Target, a STAS/SEC14 domain-containing protein from Hymenobacter: MQPVPTADFLQLIHRPELQMLIARWMRQTTAEEMRAGYQHLLRTALEHNCRLWLVDARRRDHSNKEGTPWMIETFFPQVAQRMGPSVYMAYLFAPAHLRDIEADAAVPTLHFFDDRPYHLQRFLEERTAMEWLAACRLQLAQVPQPGPAQR

Starting binder, a 67-residue minibinder: SMPEEIARQAEQLREYLREHGSPSPKRLRLIQIFVAVLRREVAGDPRAEEPLRRLEAVVEEMARALQ

Predicted complex (target, then binder):
């Protein structure tokens, strides 16, 4: 089955040497485009077993009202179901958009995410996000000492 | 600005601590990594020092609450 084309609004870059998938949203999208883009992202992450995601949303100027419920109720549960624990997502937002998200009562708080198998952190600067993901990669690469056990 | 965002993060974590105590040990470790990365990224910016010390302090309180 051919995937839905997403290239004009979502650029996906796999960095195998970093074990990272970089997803750059190139413009604001419709809800349908957003769903297609995130499903393409998840498919790509599954193909490469990539658990470190940089999601660059700095070119999106507002939250999509239909998109946030879909992310919470459908997309993140799919990530948990299909990839299991230890997916780390660093989200980049423009400053004004981040403040809108923080003020939006429909966006879950940190407490909601505390017991999820995936982990999100929001960032303003790409360098900071990349350093956080590199530290998370060390968590994934951790190998038991002599006498190892499954983690 | 980065100093203002760090201050907001510190305030949000302070409120979290007040309402819920510490997050899970795994989540706290990821927050500790985040704060350490911020310390390195804003090194030398005097406007960020006070907000960053506040953020570090609340994360230390969360760690103590887990003990």
């Amino acid at each position: 089955m051919q995937p839905v084309p997403t290239a004009d609004f979502l650029q996906l870059i796999h960095r195998p040497e970093l074990q990272m998938l970089i997803a750059r949203w190139m413009r604001q999208t419709t809800a349908e485009e957003m769903r297609a883009g995130y499903q393409h992202l998840l498919r790509t992450a599954l193909e490469h077993n990539c658990r470190l995601w940089l999601v660059d949303a700095r070119r999106r100027d507002h939250s999509n009202k239909e998109g946030t419920p879909w992310m919470i109720e459908t997309f993140f549960p799919q990530v948990a179901q299909r990839m299991g624990p230890s997916v780390y997502m660093a989200y980049l937002f423009a400053p004004a958009h981040l403040r809108d998200i923080e003020a939006d009562a429909a966006v879950p708080t940190l407490h909601f995410f505390d017991d999820r198998p995936y982990h999100l952190q929001r960032f303003l600067e790409e360098r900071t996000a990349m350093e956080w993901l590199a530290a998370c990669r060390l968590q994934l690469a951790q190998v038991p000492q002599p006498g190892p056990a499954q983690r | 600005s980065m100093p203002e965002e760090i201050a907001r993060q510190a305030e949000q974590l302070r409120e979290y601590l007040r309402e819920h105590g510490s997050p899970s040990p795994k989540r706290l470790r990821l927050i500790q990594i985040f704060v350490a990365v911020l310390r390195r990224e804003v090194a030398g910016d005097p406007r960020a020092e006070e907000p960053l010390r506040r953020l570090e302090a609340v994360v230390e309180e969360m760690a103590r609450a887990l003990q």

The site spanned a set of target strands, including Tyr88 and His119 to Phe123, and the helices and loops around them. In the starting design, binder helix 1 ran past target Arg99, Glu102, Leu110, His111, Leu124 and Glu125, and Ser24 in the following binder loop hydrogen-bonded to target Asp114. Binder helix 2 lay across the strands and the target helix bearing Thr128, Glu131 and Trp132. All structures and binding effects described here were model predictions, and experiments might show something different.

## Design 1

The edit p.Phe34Arg was predicted to weaken binding relative to the starting design. Binder Phe34, on helix 2, had rested against target Gln121 and Phe123. Arginine kept those contacts and added a hydrogen bond to the backbone of target Arg122, while binder Ile33 gained contact with target Ala135. These gains did not account for the result, but a flexible, charged side chain was plausibly a poorer partner for target Phe123 than an aromatic ring. The starting design remained the running best.

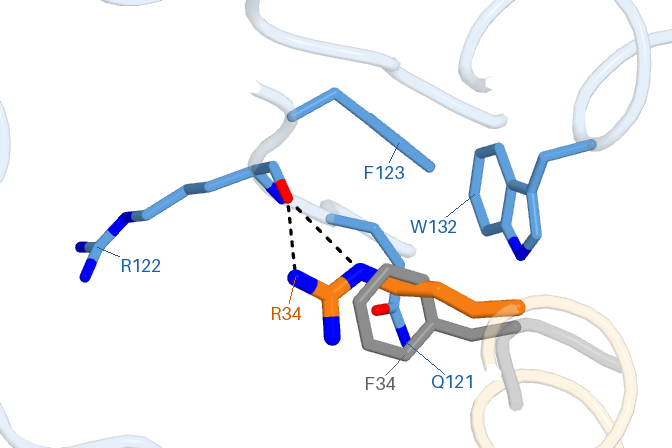
The p.Phe34Arg edit near target Gln121, Arg122, Phe123 and Trp132, with the old side chain in gray, the new one in orange and target residues in blue. Here and below, any dashes link polar atoms that lie close in one sampled model; the text counts only contacts that most of the models share.

## Design 2

At the same position, p.Phe34Tyr was predicted to strengthen binding, and this design became the running best. Tyrosine preserved the contacts with target Gln121 and Phe123 and also reached target Trp132. Keeping a flat ring while extending it slightly may have suited this aromatic patch. Elsewhere, binder Glu41 came close to the like-charged target Glu125.

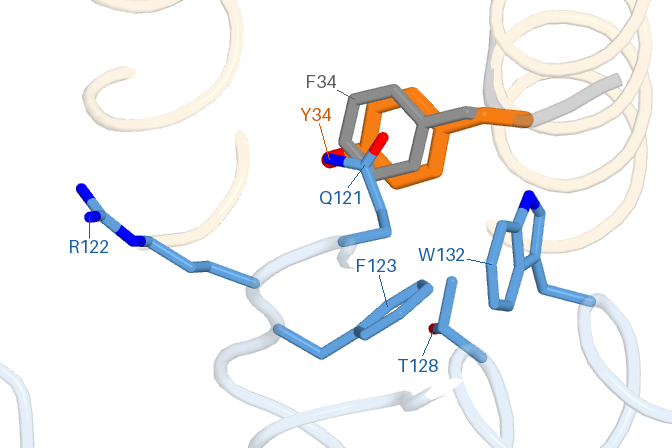
The p.Phe34Tyr edit with target Gln121, Arg122, Phe123, Thr128 and Trp132.

## Design 3

On helix 1, p.Glu5Asp was predicted to be strongly deleterious and was not kept. In the running best, binder Glu5 formed a salt bridge with target Arg99, touched target Leu124 and lay near the like-charged target Glu102. Aspartate, shorter by a methylene group, retained only the Leu124 contact. Losing the salt bridge may have been costly in this background, although the unfavorable approach to Glu102 disappeared with it.

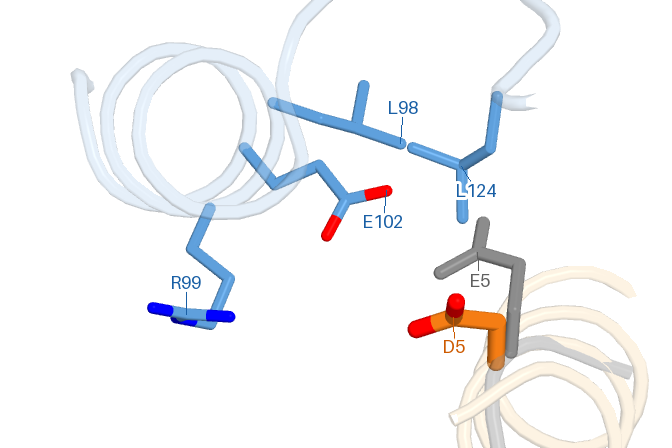
The p.Glu5Asp edit with target Leu98, Arg99, Glu102 and Leu124.

## Design 4

A large destabilization of the complex was predicted for p.Ile33Ala, so the running best was unchanged. Binder Ile33, on helix 2, had sat against target Trp132 and Gln139, whereas alanine only grazed target Trp132 and Ala135. Binder Met2 also lost contact with target Glu125. The branched hydrocarbon of isoleucine probably covered a part of the tryptophan that a methyl group could not.

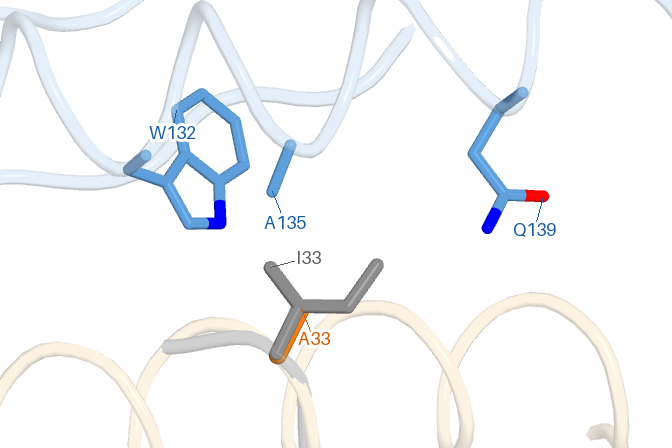
The p.Ile33Ala edit with target Trp132, Ala135 and Gln139.

## Design 5

The edit p.Glu41Ala, further along helix 2, was expected to help and was carried forward alongside Tyr34. Binder Glu41 had formed a salt bridge with target Arg127, but it also lay close to target Glu125 and Glu131. Alanine made only marginal contact with target Arg127 and Thr128. Relief from the neighboring negative charges apparently outweighed the loss of the salt bridge. Other changes may have contributed, as binder Arg8 gained a salt bridge with target Glu102 and binder Arg27 settled against target Leu110.

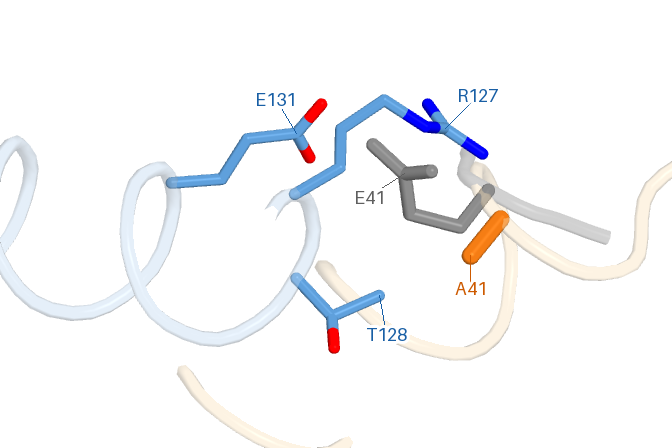
The p.Glu41Ala edit with target Arg127, Thr128 and Glu131.

## Design 6

Together, p.Glu5Asp + p.Tyr34Phe were predicted to stabilize the complex, giving a new running best with Asp5, Phe34 and Ala41. In the previous running best, binder Glu5 touched target Leu98 and Leu124 and was no longer paired with target Arg99. Aspartate kept the Leu124 contact and, like glutamate, lay near target Glu102. At binder position 34, both rings met target Gln121 and Phe123.

The contacts did not explain the gain, and neither edit could be credited alone. Aspartate at position 5 had been strongly unfavorable in design 3, and tyrosine had been preferred to phenylalanine in design 2, so at least one of these preferences seemed to depend on the surrounding sequence.

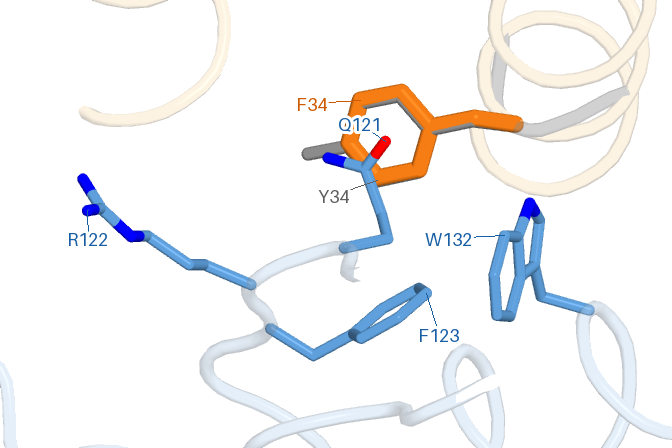
The p.Tyr34Phe edit with target Gln121, Arg122, Phe123 and Trp132.

## Design 7

The pair p.Arg27Ser + p.Val37Lys was expected to hurt severely and was discarded. The variant could not be placed reliably on the target, so its contacts were unknown. In the running best, binder Arg27, early in helix 2, lay against target Leu110 and His119 and hydrogen-bonded to His119 and the backbone of target Phe113. Binder Val37 nestled against target Thr128, Glu131 and Trp132. Serine was probably too short to replace the arginine, and lysine may have fitted the valine's place poorly despite the nearby glutamate. Either edit, or both, could have been responsible.

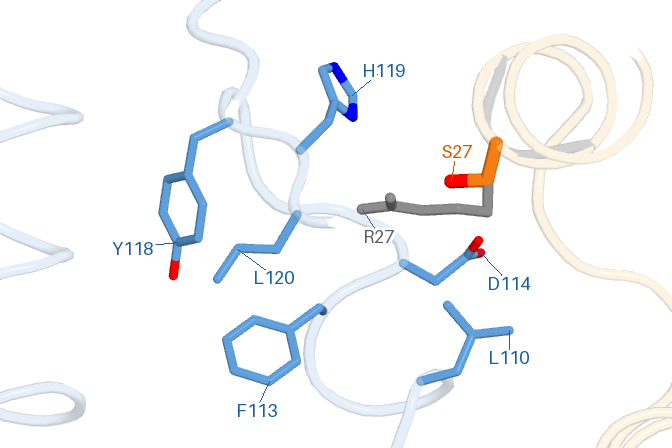
The p.Arg27Ser edit, superposed on the earlier design's pose, with target Leu110, Phe113, Asp114, Tyr118, His119 and Leu120.

## Design 8

With p.Phe34Leu, binding was predicted to weaken greatly, and Phe34 was retained. Leucine still met target Gln121 and Phe123 and also touched target Trp132, but hydrogen bonds elsewhere were rearranged. Binder Ser24 lost its bonds to target Asp114, and binder Arg27 lost its bond to the target Phe113 backbone. New bonds linked binder Gln9, Tyr16 and Arg27 to the target's Arg122 backbone, Asp114 and Gln121, respectively. Hydrophobicity alone thus seemed insufficient at position 34, where a branched side chain may have seated the binder differently from a flat ring.

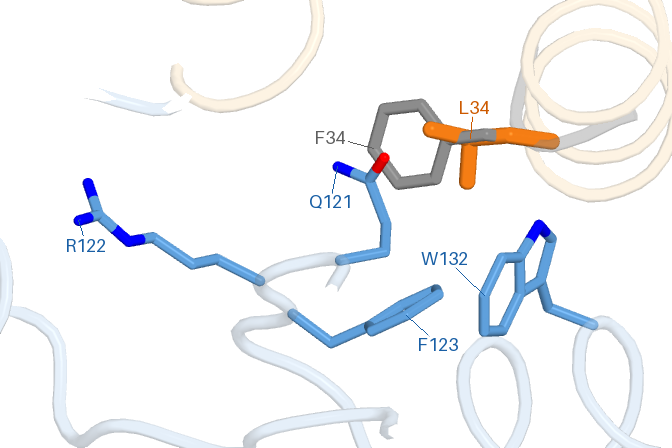
The p.Phe34Leu edit with target Gln121, Arg122, Phe123 and Trp132.

## Design 9

The edit p.Leu38Asp was predicted to destabilize the complex severely and was not adopted. Binder Leu38, on helix 2, had only brushed target Thr128, and no dependable binding arrangement emerged for the variant. So light a contact could hardly explain the effect. Aspartate may have disturbed the binder's own helical packing, or brought negative charge back toward the acidic region around target Glu125 and Glu131.

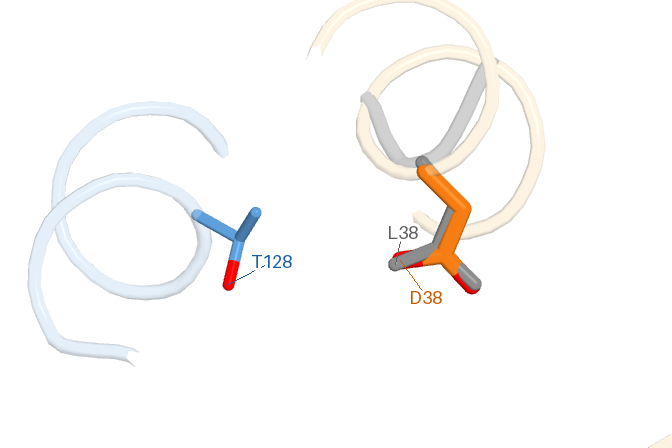
The p.Leu38Asp edit, superposed on the earlier design's pose, with target Thr128.

## Design 10

Binding was predicted to be much weaker with p.Val37Ala, which left the running best in place. Binder Val37 had fitted against target Thr128, Glu131 and Trp132. Alanine scarcely reached the first two and lost the tryptophan altogether. Binder Leu30 gained packing against target Trp132, but binder Ile33 lost contact with target Gln139. The methyl branches of valine probably filled space against the target helix that alanine left empty.

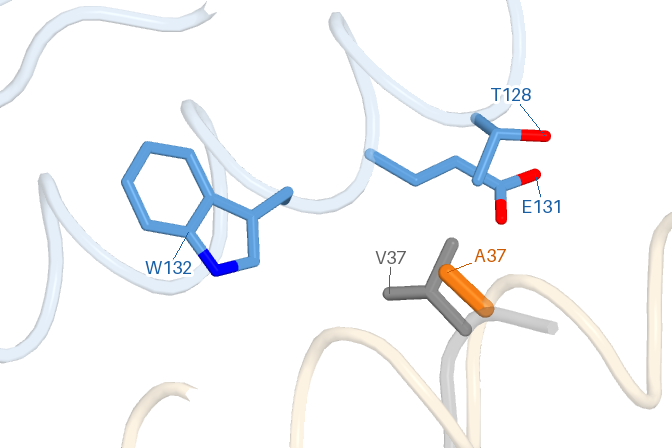
The p.Val37Ala edit with target Thr128, Glu131 and Trp132.

## Design 11

In combination, p.His20Leu + p.Val37His were predicted to be highly deleterious, and neither was kept. The position of this variant on the target was uncertain. Binder His20, on helix 1, had rested against target His111, and leucine would have replaced its polar ring with an aliphatic group. At binder position 37, histidine would have put a larger, polar ring where valine fitted against target Thr128, Glu131 and Trp132. Crowding there was plausible, but the effects of the two edits could not be separated.

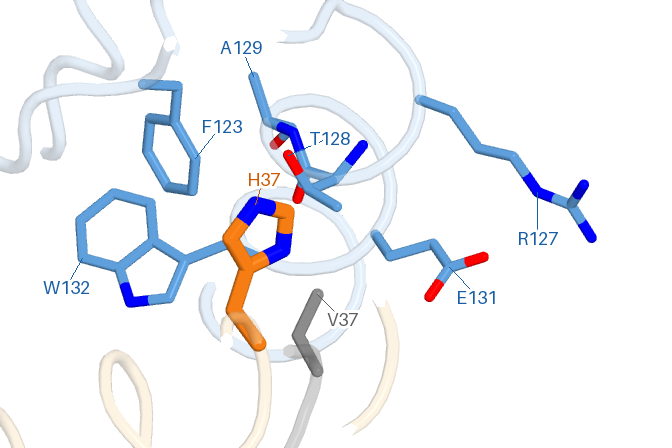
The p.Val37His edit, superposed on the earlier design's pose, with target Phe123, Arg127, Thr128, Ala129, Glu131 and Trp132.

## Design 12

The edits p.Met2Phe + p.Arg27Phe were expected to hurt greatly, and the running best stood. No reliable complex was obtained for this variant. Binder Met2, at the start of helix 1, had touched target Glu125, and the effect of a stiffer ring there was unclear. At binder position 27, phenylalanine could not have supplied the hydrogen bonds that arginine made to target His119 and the Phe113 backbone. That loss was a reasonable explanation, though a contribution from position 2 could not be excluded.

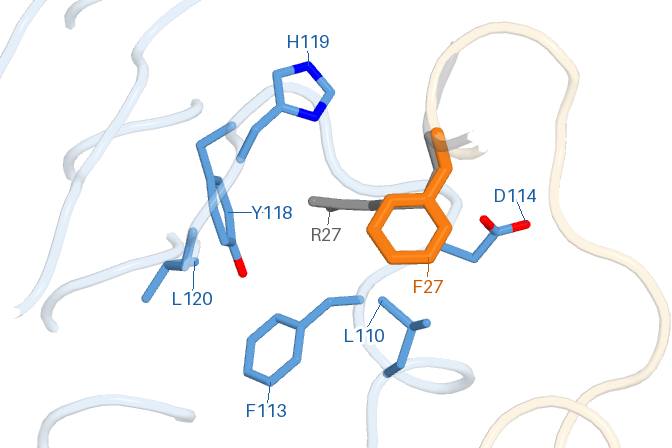
The p.Arg27Phe edit, superposed on the earlier design's pose, with target Leu110, Phe113, Asp114, Tyr118, His119 and Leu120.

## Design 13

On its own, p.His20Asn was predicted to weaken binding and was set aside. Both histidine and asparagine at this binder position lay against target His111, so the contacts did not reveal a cause. The imidazole ring may simply have offered the target histidine a broader surface than the small amide did.

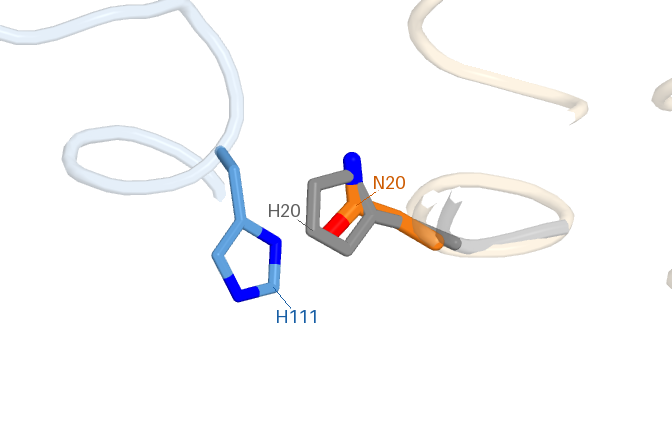
The p.His20Asn edit with target His111.

## Design 14

The edit p.Phe34Ala was predicted to destabilize the complex markedly and was not carried forward. Alanine kept the contact with target Gln121 but no longer reached target Phe123. Binder Val37 also lost contact with target Trp132, although binder Leu30 gained packing there. Removing the ring probably left a gap over the target strand. Together with the arginine and leucine variants, this suggested that position 34 needed an aromatic side chain.

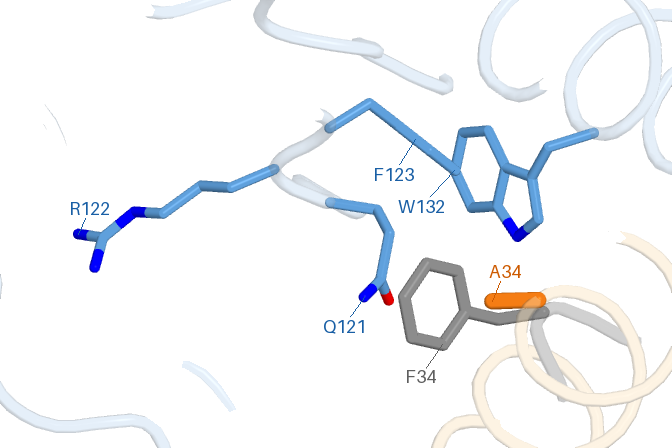
The p.Phe34Ala edit with target Gln121, Arg122, Phe123 and Trp132.

## Design 15

For p.Arg27Met, the predicted effect was strongly deleterious, so Arg27 stayed. The variant had no well-defined placement on the target. Methionine retained a long, flexible chain that might have lain along target Leu110 and His119, but it lacked the charged guanidinium group that hydrogen-bonded to His119 and the Phe113 backbone. This single edit pointed to the importance of arginine's polar tip, consistent with the paired variants carrying serine or phenylalanine here.

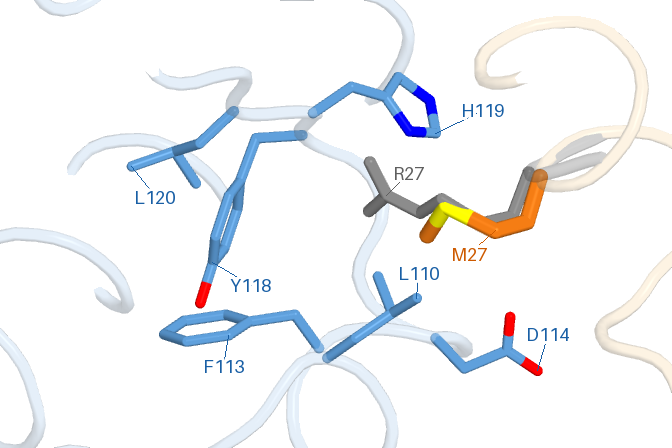
The p.Arg27Met edit, superposed on the earlier design's pose, with target Leu110, Phe113, Asp114, Tyr118, His119 and Leu120.

## Design 16

The edit p.Ile33His was predicted to weaken binding drastically and was not retained. Binder Ile33 had lain against target Trp132, Ala135 and Gln139, whereas the histidine variant could not be positioned with any certainty. A flat, polar ring was probably a poor match for this largely nonpolar surface. Since alanine had also fared badly, the position appeared to need both bulk and aliphatic character.

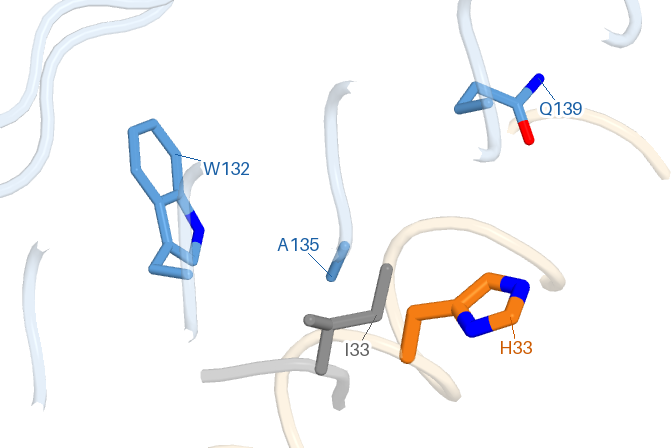
The p.Ile33His edit, superposed on the earlier design's pose, with target Trp132, Ala135 and Gln139.

## Final design and preferences of the target

Design 6 was the best overall: SMPEDIARQAEQLREYLREHGSPSPKRLRLIQIFVAVLRRAVAGDPRAEEPLRRLEAVVEEMARALQ

It differed from the start by p.Glu5Asp + p.Glu41Ala, position 34 having returned to phenylalanine. It was predicted to bind far more strongly than the starting design, and its interface was modelled with confidence.

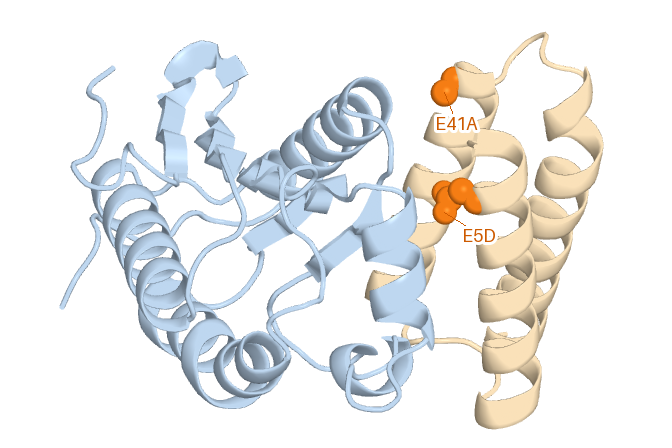
The whole final complex, with the target in pale blue, the binder in pale orange and the side chains that differ from the start as orange spheres.

The predictions favored a closely fitted nonpolar face on binder helix 2. This comprised an aromatic ring at position 34 against target Gln121 and Phe123, isoleucine at 33 against target Trp132 and Ala135, and valine at 37 against target Thr128, Glu131 and Trp132. They also favored arginine at binder position 27, where it could hydrogen-bond to target His119 and the Phe113 backbone, and histidine over asparagine at 20, beside target His111. Binder Tyr16, Ser24 and Leu30 contacted target His111, Asp114 and Trp132, respectively, but were never varied.

The choices between glutamate and aspartate at binder position 5, and between phenylalanine and tyrosine at 34, remained tied to their context. The predictions argued against shrinking binder positions 33, 34 or 37 to alanine, placing histidine at 33, or giving up the ring at 34 or the arginine at 27. They also disfavored acidic side chains at 38 and 41, where leucine and alanine, respectively, were preferred.